Interviewer: Which surface of the target, a bacterial bleomycin resistance protein, does this 68-residue minibinder cover?

Target sequence: MPEPILVPELAITDIATSLAFYLNKLGFRILYERPEEGFAYLERAGAELMLDQLHRTRSWVTGKMEKPFGRGINLQIKVSDVAAIREKVDDSDVFLEMETQWYAGDAVKYGVKQFIVQDPDGYLLRLQQSIGIRKLST

Starting binder: GPRRFLRSMRMPFNVNGKPVDVLVDVYEDEDTGELEAEIELDASNLSDEELEGLVDEVAALVRRFARQ

The predicted pose of the binder on its target:
Amino acid sequence: MPEPILVPELAITDIATSLAFYLNKLGFRILYERPEEGFAYLERAGAELMLDQLHRTRSWVTGKMEKPFGRGINLQIKVSDVAAIREKVDDSDVFLEMETQWYAGDAVKYGVKQFIVQDPDGYLLRLQQSIGIRKLST
Amino acid sequence: GPRRFLRSMRMPFNVNGKPVDVLVDVYEDEDTGELEAEIELDASNLSDEELEGLVDEVAALVRRFARQ
Repeated sequence: MPEPILVPELAITDIATSLAFYLNKLGFRILYERPEEGFAYLERAGAELMLDQLHRTRSWVTGKMEKPFGRGINLQIKVSDVAAIREKVDDSDVFLEMETQWYAGDAVKYGVKQFIVQDPDGYLLRLQQSIGIRKLST
Repeated sequence: GPRRFLRSMRMPFNVNGKPVDVLVDVYEDEDTGELEAEIELDASNLSDEELEGLVDEVAALVRRFARQ
């Protein structure tokens, strides 16, 4: 697998709480961590992201951090079985419940099944499974 | 030659259902710029093949992330 070209780094309030969420509910694993710095590098099926606890070491924040974090951003993550992930996520973490959407392309529509989960600090993750292609016909 | 400490890394693995915590201290040789890694793990429940594979994965992670 090629290495990702874009890897988000999320400023978080508590590394243990975030690790429990990402590992146990979303199925990420740790590639490596620096626990004394409150830092972890996570991976799931080629998707990668970093967690960096505020006020531990280096902090690249652009202003006062107030929850929910990540205002105006959602991270779309393609998954092979979105229903299986939904079963492990608590209803209280769901920002947008499971839906099926068809998006127009040039000659086809692309179908997805997706839901949006909110992490402990407010970051939105949009977990999306491709369910096929339909021809556009008149 | 002399070497400079870069970072410590913890890498939790699951090797055929066996959890293995790998601790790594990474150094840079000041004369050559080459990376050197000191690796600590408990290999007592690993086969030779499992250990070789694990060490290869650790080396790849070190090469990828040691300078970040």

Designer: Mainly the target strand from Ile30 to Arg34, the start of the following helix, and nearby Glu3, Tyr41 and Glu48. The binder meets them with its first strand and its helix. Every structure and outcome here is computed, and none has been measured in an experiment. Each candidate is built on the best design so far, called the reference, and compared with it.

Interviewer: Binder Ser8 grazes target Arg34, and Gln68 grazes target Tyr32 and Tyr41. Do Ser8 to Thr and Gln68 to Phe push affinity up or down?

Designer: Down, by prediction. Thr8 only skims target Glu33 and Arg34, and Phe68 skims target Tyr32 and Arg34. The ring may find nowhere to bury itself, though either mutation could be responsible.

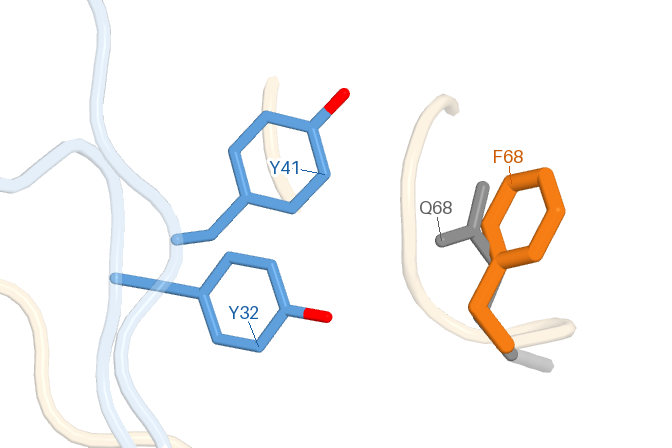
Binder Gln68 to Phe beside target Tyr32 and Tyr41, with the old side chain gray, the new one orange and target residues blue. Dashes in these pictures mark polar contacts in a single prediction; the text counts only contacts that most of the models share.

Interviewer: Binder Arg64 forms salt bridges with target Glu3 and Glu48. Could Arg64 to Lys, with Ser8 to Asp beside target Arg34, cost some grip?

Designer: Yes, the predicted grip loosens greatly, and no reliable binding arrangement emerges. The shorter lysine may fail to span the glutamates, but Asp8 could also contribute.

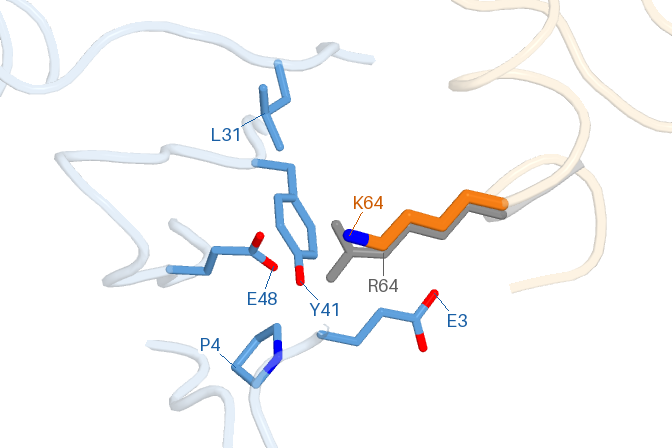
Binder Arg64 to Lys with target Glu3, Tyr41 and Glu48.

Interviewer: Is Gln68 to His, at the binder's tip near target Tyr32 and Tyr41, tighter or looser than the reference?

Designer: Neither; predicted affinity is about the same. His68 hydrogen-bonds to target Tyr32 and rests against Tyr41, perhaps just repaying the cost of displacing water. Gln68 stays.

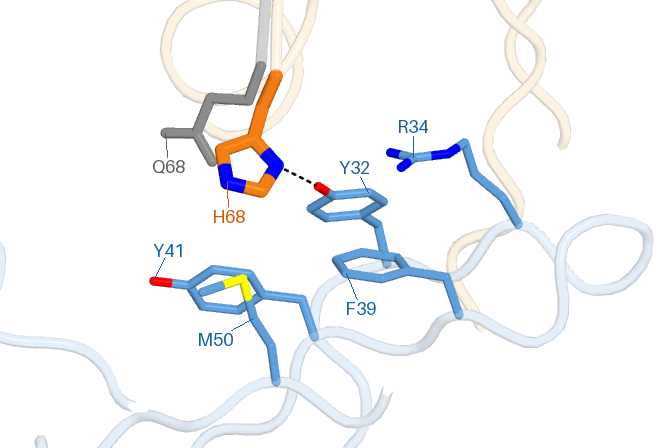
Binder Gln68 to His with target Tyr32, Arg34 and Tyr41.

Interviewer: Met9, in the binder's first strand, lies against target Tyr32. Briefly: Met9 to Ile and binding?

Designer: Impairs it, as modelled. Ile9 still meets that tyrosine, binder Gln68 gains a hydrogen bond to it, and binder Arg7 settles against target Arg34. These contacts don't explain the loss.

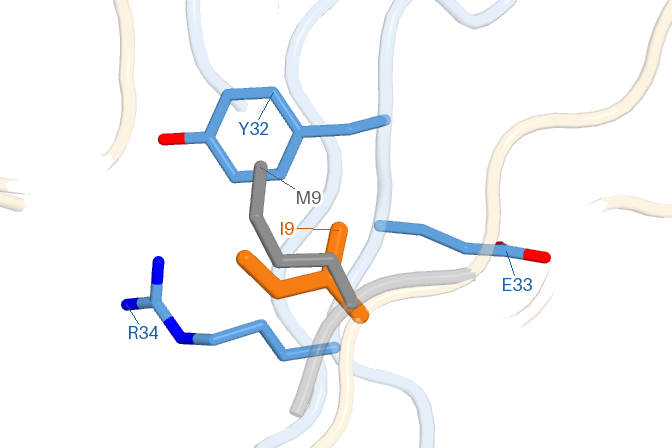
Binder Met9 to Ile with target Tyr32, Glu33 and Arg34.

Interviewer: Binder Arg7 sits near the like-charged target Arg34, Met11 touches target Tyr32, and Phe65 nestles against target Leu31, Tyr32 and Tyr41. Which way does affinity go with Arg7 to Lys, Met11 to Gln, Phe65 to Val and the salt-bridging Arg64 to Leu?

Designer: Far down in the prediction, with no dependable placement. Losing salt bridges and hydrophobic surface together is a plausible cause.

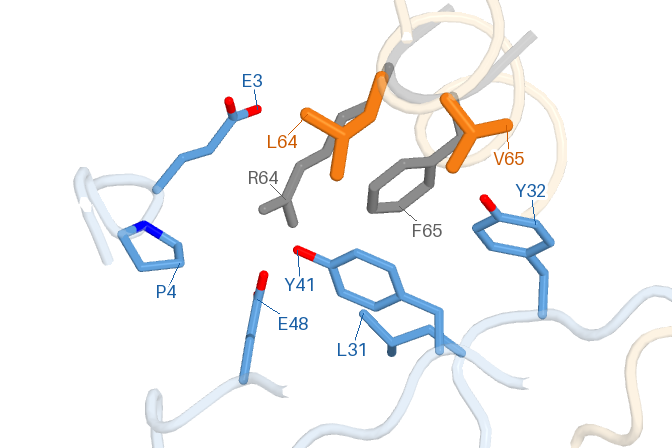
Binder Arg64 to Leu and Phe65 to Val, overlaid on the reference pose, with target Glu3, Tyr32, Tyr41 and Glu48.

Interviewer: Could the grip suffer from Phe65 to Glu at that hydrophobic patch, plus Leu23 to Glu in the binder's second strand, where Leu23 has no lasting target contact?

Designer: Yes, it is expected to loosen. Glu23 stays unengaged. Glu65 keeps target Tyr32 and pairs with Arg34, but loses Leu31 and Tyr41. Binder Arg7 and Met9 now touch target Arg34, and binder Arg67 pairs with target Glu3. Those gains may not replace the ring, or Glu23 may disturb the fold.

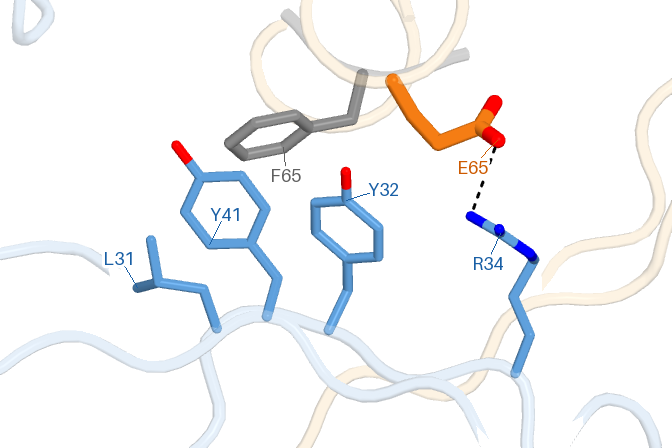
Binder Phe65 to Glu with target Leu31, Tyr32, Arg34 and Tyr41.

Interviewer: Pro12, in the binder's first strand, rests on target Ile30. Is the Pro12 to Val candidate tighter or looser?

Designer: Much looser, by prediction, and its position becomes uncertain. Proline's ring restricts the backbone, which may hold the strand in a shape that suits the target.

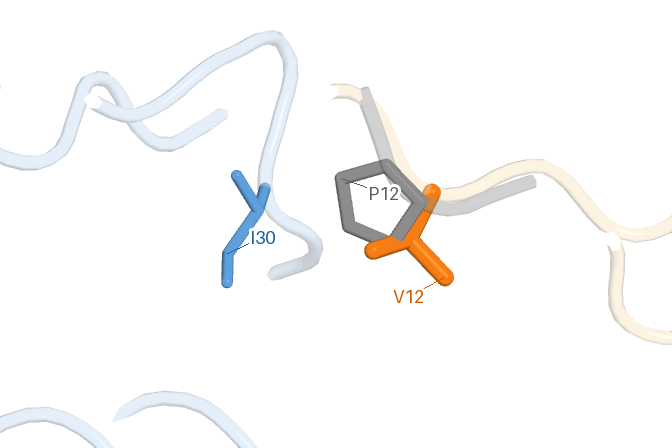
Binder Pro12 to Val with target Ile30.

Interviewer: Then Pro12 to Ile beside target Ile30, with Phe65 to Trp at the hydrophobic patch: the effect on binding?

Designer: A large predicted loss, without a convincing complex. Removing proline may suffice to explain it, so tryptophan's own effect is unclear.

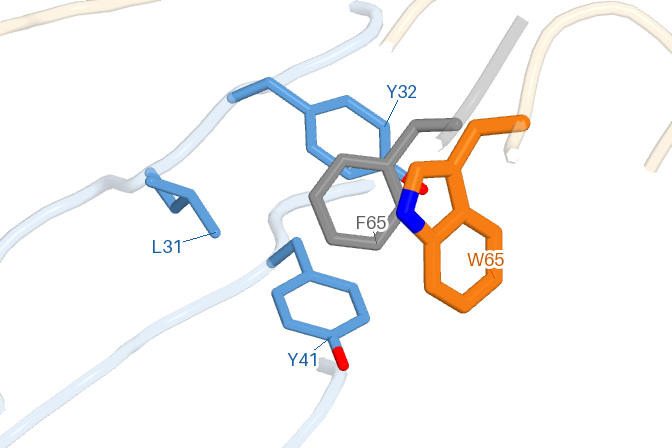
Binder Phe65 to Trp with target Leu31, Tyr32 and Tyr41.

Interviewer: I'd welcome your view on Arg64 to Gln alone, where the binder's helix meets target Glu3 and Glu48. Affinity up or down?

Designer: Down, as computed. Gln64 hydrogen-bonds to target Glu3, but the salt bridges vanish. Binder Arg7 and Gln68 gain contacts with target Arg34, apparently too little to replace a positive charge between acidic residues.

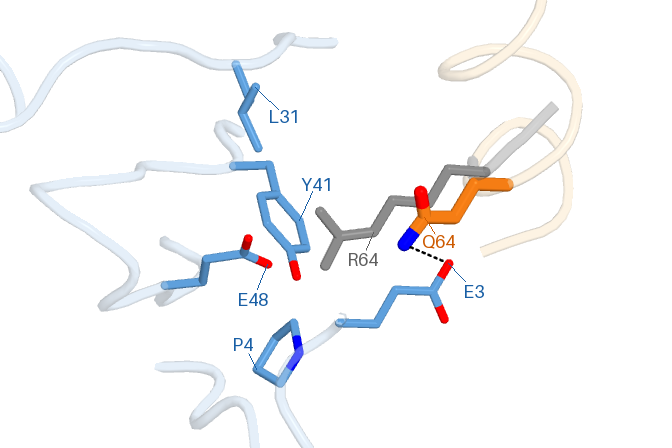
Binder Arg64 to Gln with target Glu3, Tyr41 and Glu48.

Interviewer: Could Met9 to Lys, where the binder leans on target Tyr32, weaken its hold?

Designer: Yes, the modelled hold weakens sharply, leaving no trustworthy arrangement. Another positive charge near target Arg34 may be poorly tolerated in this particular sequence.

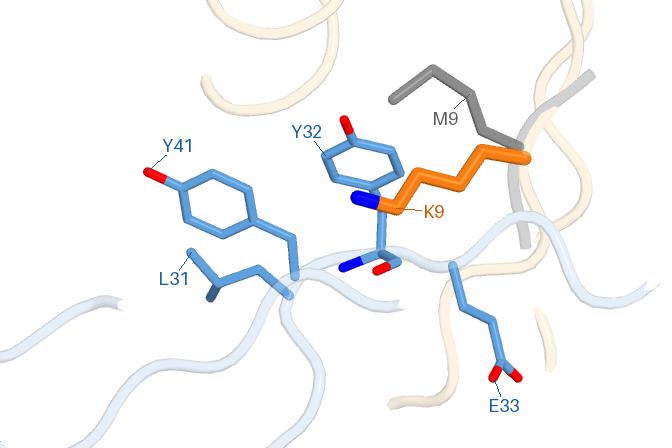
Binder Met9 to Lys, overlaid on the reference pose, with target Leu31, Tyr32, Glu33 and Tyr41.

Interviewer: Binder Leu61 touches target Leu31. Combine Leu61 to Glu with Arg7 to Tyr near target Arg34, and Met9 to Ile and Phe65 to Ile around target Tyr32. Tighter or looser?

Designer: Far looser, the prediction says, with no clear placement. Ile9 is already unfavorable alone, and adding charge while removing a ring probably spoils the helix's hydrophobic face.

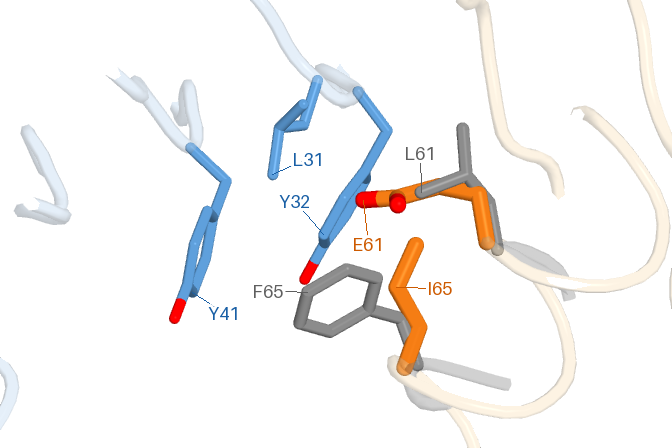
Binder Phe65 to Ile and Leu61 to Glu, overlaid on the reference pose, with target Leu31, Tyr32 and Tyr41.

Interviewer: Binder Ser8 only brushes target Arg34. Briefly: Ser8 to Trp and binding?

Designer: Improves it, by prediction, and this becomes the reference. Trp8 lies across target Arg34, Pro35 and Glu36, while binder Arg64 gains a hydrogen bond to target Tyr41. The broad ring likely covers surface that serine and threonine cannot reach.

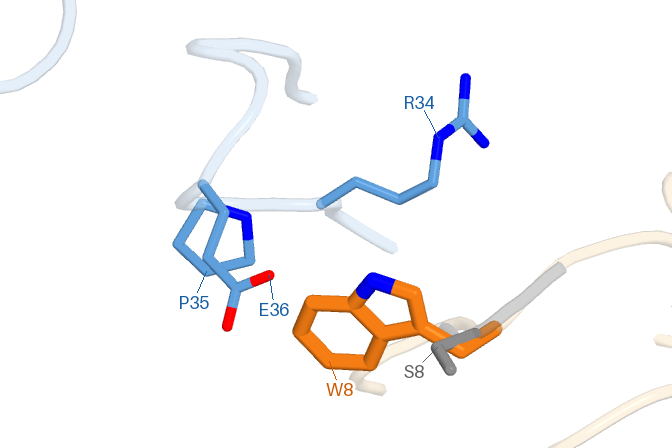
Binder Ser8 to Trp with target Arg34, Pro35 and Glu36.

Interviewer: In this reference, binder Leu61 only just reaches target Leu31. Does Leu61 to Phe raise or lower affinity?

Designer: Lowers it, as modelled. Phe61 makes fuller contact with target Leu31, but binder Met11 loses target Tyr32, and binder Arg64 loses its bond to target Tyr41. The extra bulk may displace its neighbors.

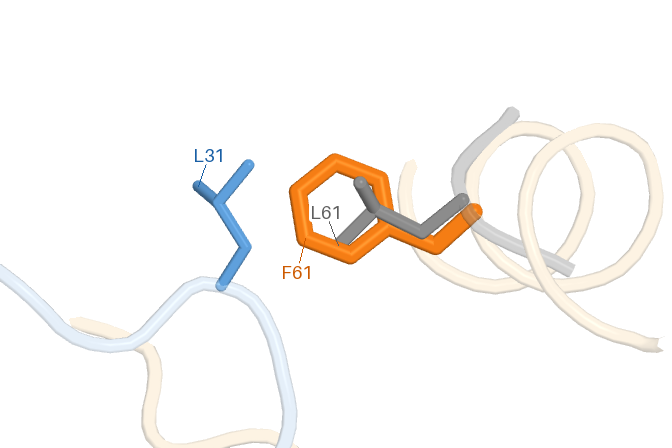
Binder Leu61 to Phe with target Leu31.

Interviewer: Could Pro12 to Glu, at target Ile30, and Phe65 to Tyr, at the hydrophobic patch, cost some grip?

Designer: Yes, a great deal of predicted grip, and the binder has no well-defined position. Again the missing proline is a suspect, and tyrosine's effect cannot be separated.

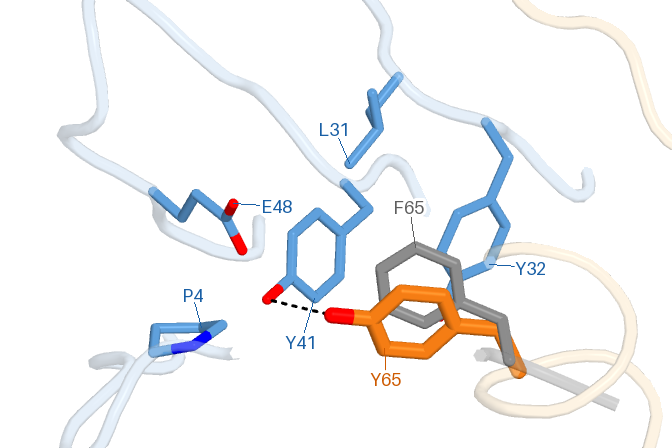
Binder Phe65 to Tyr with target Leu31, Tyr32 and Tyr41.

Interviewer: Take Met11 to Leu at target Tyr32, Leu61 to Glu near target Leu31, Arg64 to Leu at the target glutamates, and Phe65 to Arg at the patch. Tighter or looser than the reference?

Designer: Much looser is the expectation, with no credible docking. The helix now offers charges to hydrophobic surface and a hydrophobic side chain to charges, a likely mismatch.

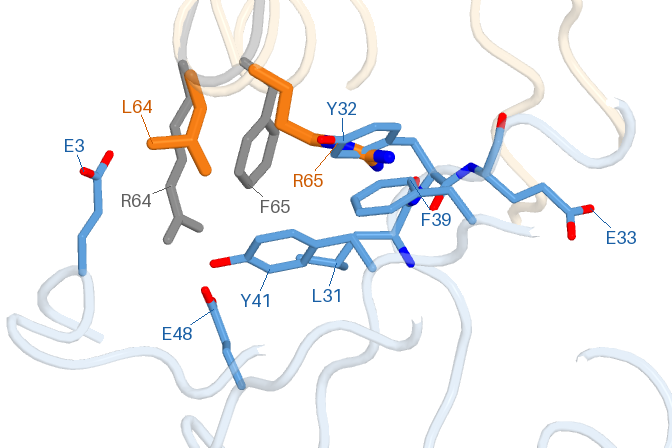
Binder Arg64 to Leu and Phe65 to Arg, overlaid on the reference pose, with target Glu3, Tyr32, Tyr41 and Glu48.

Interviewer: Binder Arg10 holds target Glu33 by a backbone-to-backbone hydrogen bond and a salt bridge, while Met9 touches target Tyr32. What do Met9 to Lys and Arg10 to Lys do for binding?

Designer: They improve predicted binding, and both carry forward. Lys10 keeps those links, and Lys9 lies against target Tyr32 despite the like charge of Arg34 nearby. Binder Gln68 gains a backbone hydrogen bond with target Arg34, while Arg64 loses its bond to target Tyr41. Since Lys9 alone harms the starting design, Trp8 or Lys10 may accommodate it; the contacts don't show how.

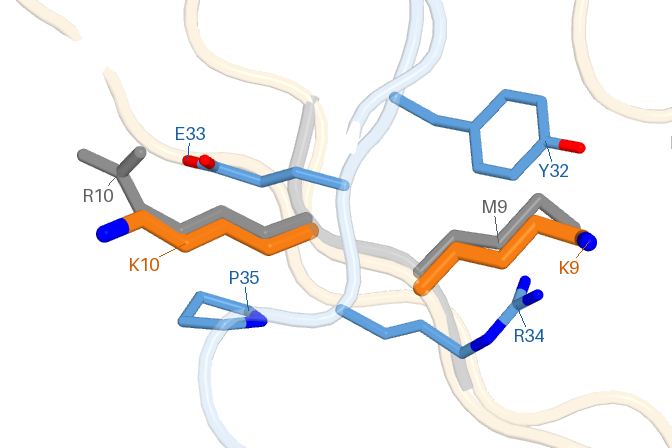
Binder Arg10 to Lys and Met9 to Lys with target Tyr32, Glu33, Arg34 and Pro35.

Interviewer: With binder Gln68 now bonded to target Arg34, does Gln68 to His move affinity up or down?

Designer: Steeply down, as computed, with no reliable fit. The same mutation is neutral in the starting design, so perhaps it now disturbs the tip's new attachment.

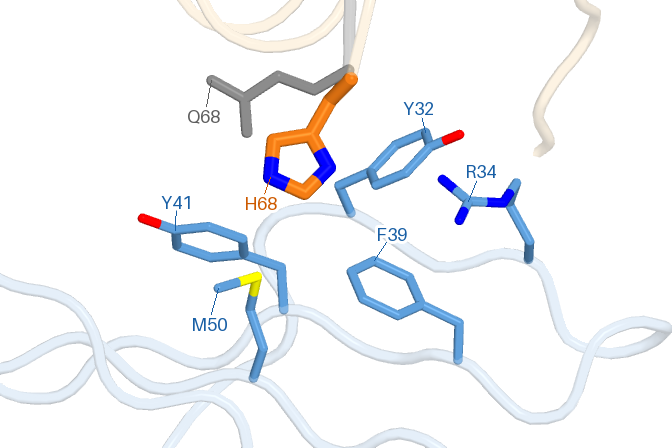
Binder Gln68 to His with target Tyr32, Arg34 and Tyr41.

Interviewer: Binder Trp8 now touches target Pro35 and hydrogen-bonds to Glu36. Binder Arg7 and Gln68 adjoin target Arg34, and Ser44, in a binder loop, has no persistent target contact. Could Arg7 to Asn, Trp8 to Tyr, Ser44 to Arg and Gln68 to His loosen the grip?

Designer: No, the predicted grip tightens, making this the reference. Tyr8 lies against target Arg34, makes a backbone hydrogen bond with it, and hydrogen-bonds to target Glu36. His68 keeps the backbone bond with target Arg34, and Arg44 stays unengaged. Asn7 merely brushes target Arg34 but may relieve repulsion. No single mutation can take the credit.

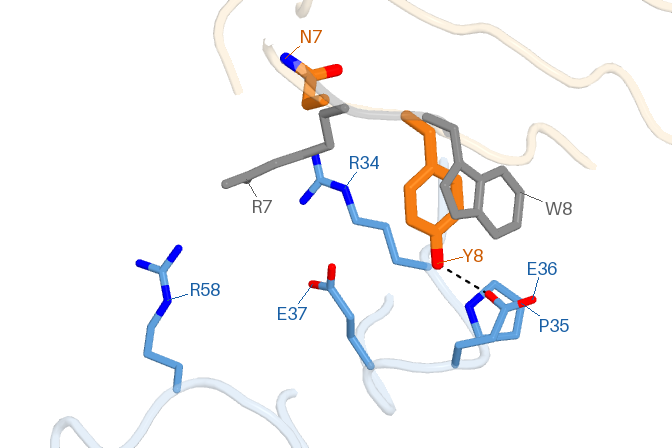
Binder Trp8 to Tyr and Arg7 to Asn with target Arg34, Pro35 and Glu36.

Interviewer: Binder Arg64 still bridges target Glu3 and Glu48. Is Arg64 to Asn tighter or looser?

Designer: Far looser, by prediction, and the placement is unresolved. Asparagine probably lacks both the reach and the charge for that site, so Arg64 stays.

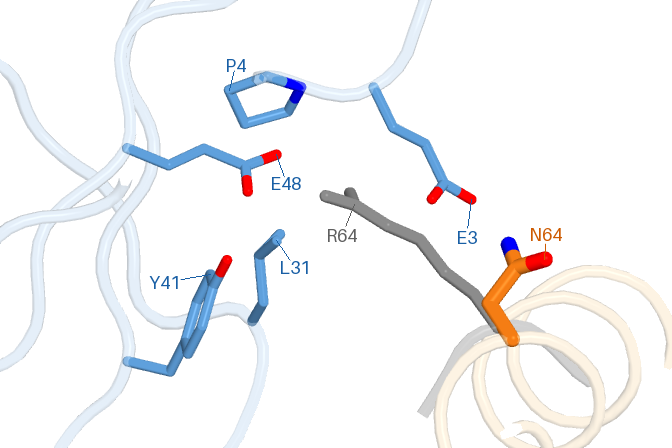
Binder Arg64 to Asn, overlaid on the reference pose, with target Glu3, Tyr41 and Glu48.

Interviewer: Which design comes out best overall?

Designer: The one carrying Asn7, Tyr8, Lys9, Lys10, Arg44 and His68. It is predicted to bind far better than the start, with a confidently modelled interface.

Final binder: GPRRFLNYKKMPFNVNGKPVDVLVDVYEDEDTGELEAEIELDARNLSDEELEGLVDEVAALVRRFARH

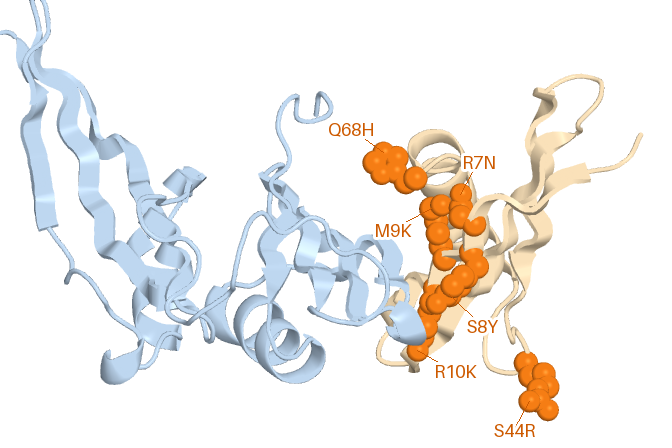
The final complex, with the target pale blue, the binder pale orange and side chains that differ from the start as orange spheres.

Interviewer: What does this target want from a binder?

Designer: The predictions favor a strand that pairs its backbone with target Glu33 through binder position 10, where arginine or lysine fits. Along that strand they favor a large aromatic at 8, reaching the target's Arg34 to Glu36; long, flexible side chains at 9 and 11 against target Tyr32; and proline at 12 against target Ile30.

On the helix, they favor leucine at 61 beside target Leu31, arginine at 64 between target Glu3 and Glu48, and phenylalanine at 65 against target Leu31, Tyr32 and Tyr41. The case for Met11 and Phe65 is less direct, because neither changes alone.

They argue against replacing Pro12, shortening or neutralizing Arg64, putting isoleucine at 9 or phenylalanine at 61, and probably against charging the helix's hydrophobic face. Binder Lys9 and His68 depend on the surrounding sequence, so the predictions favor them only in combination with other mutations.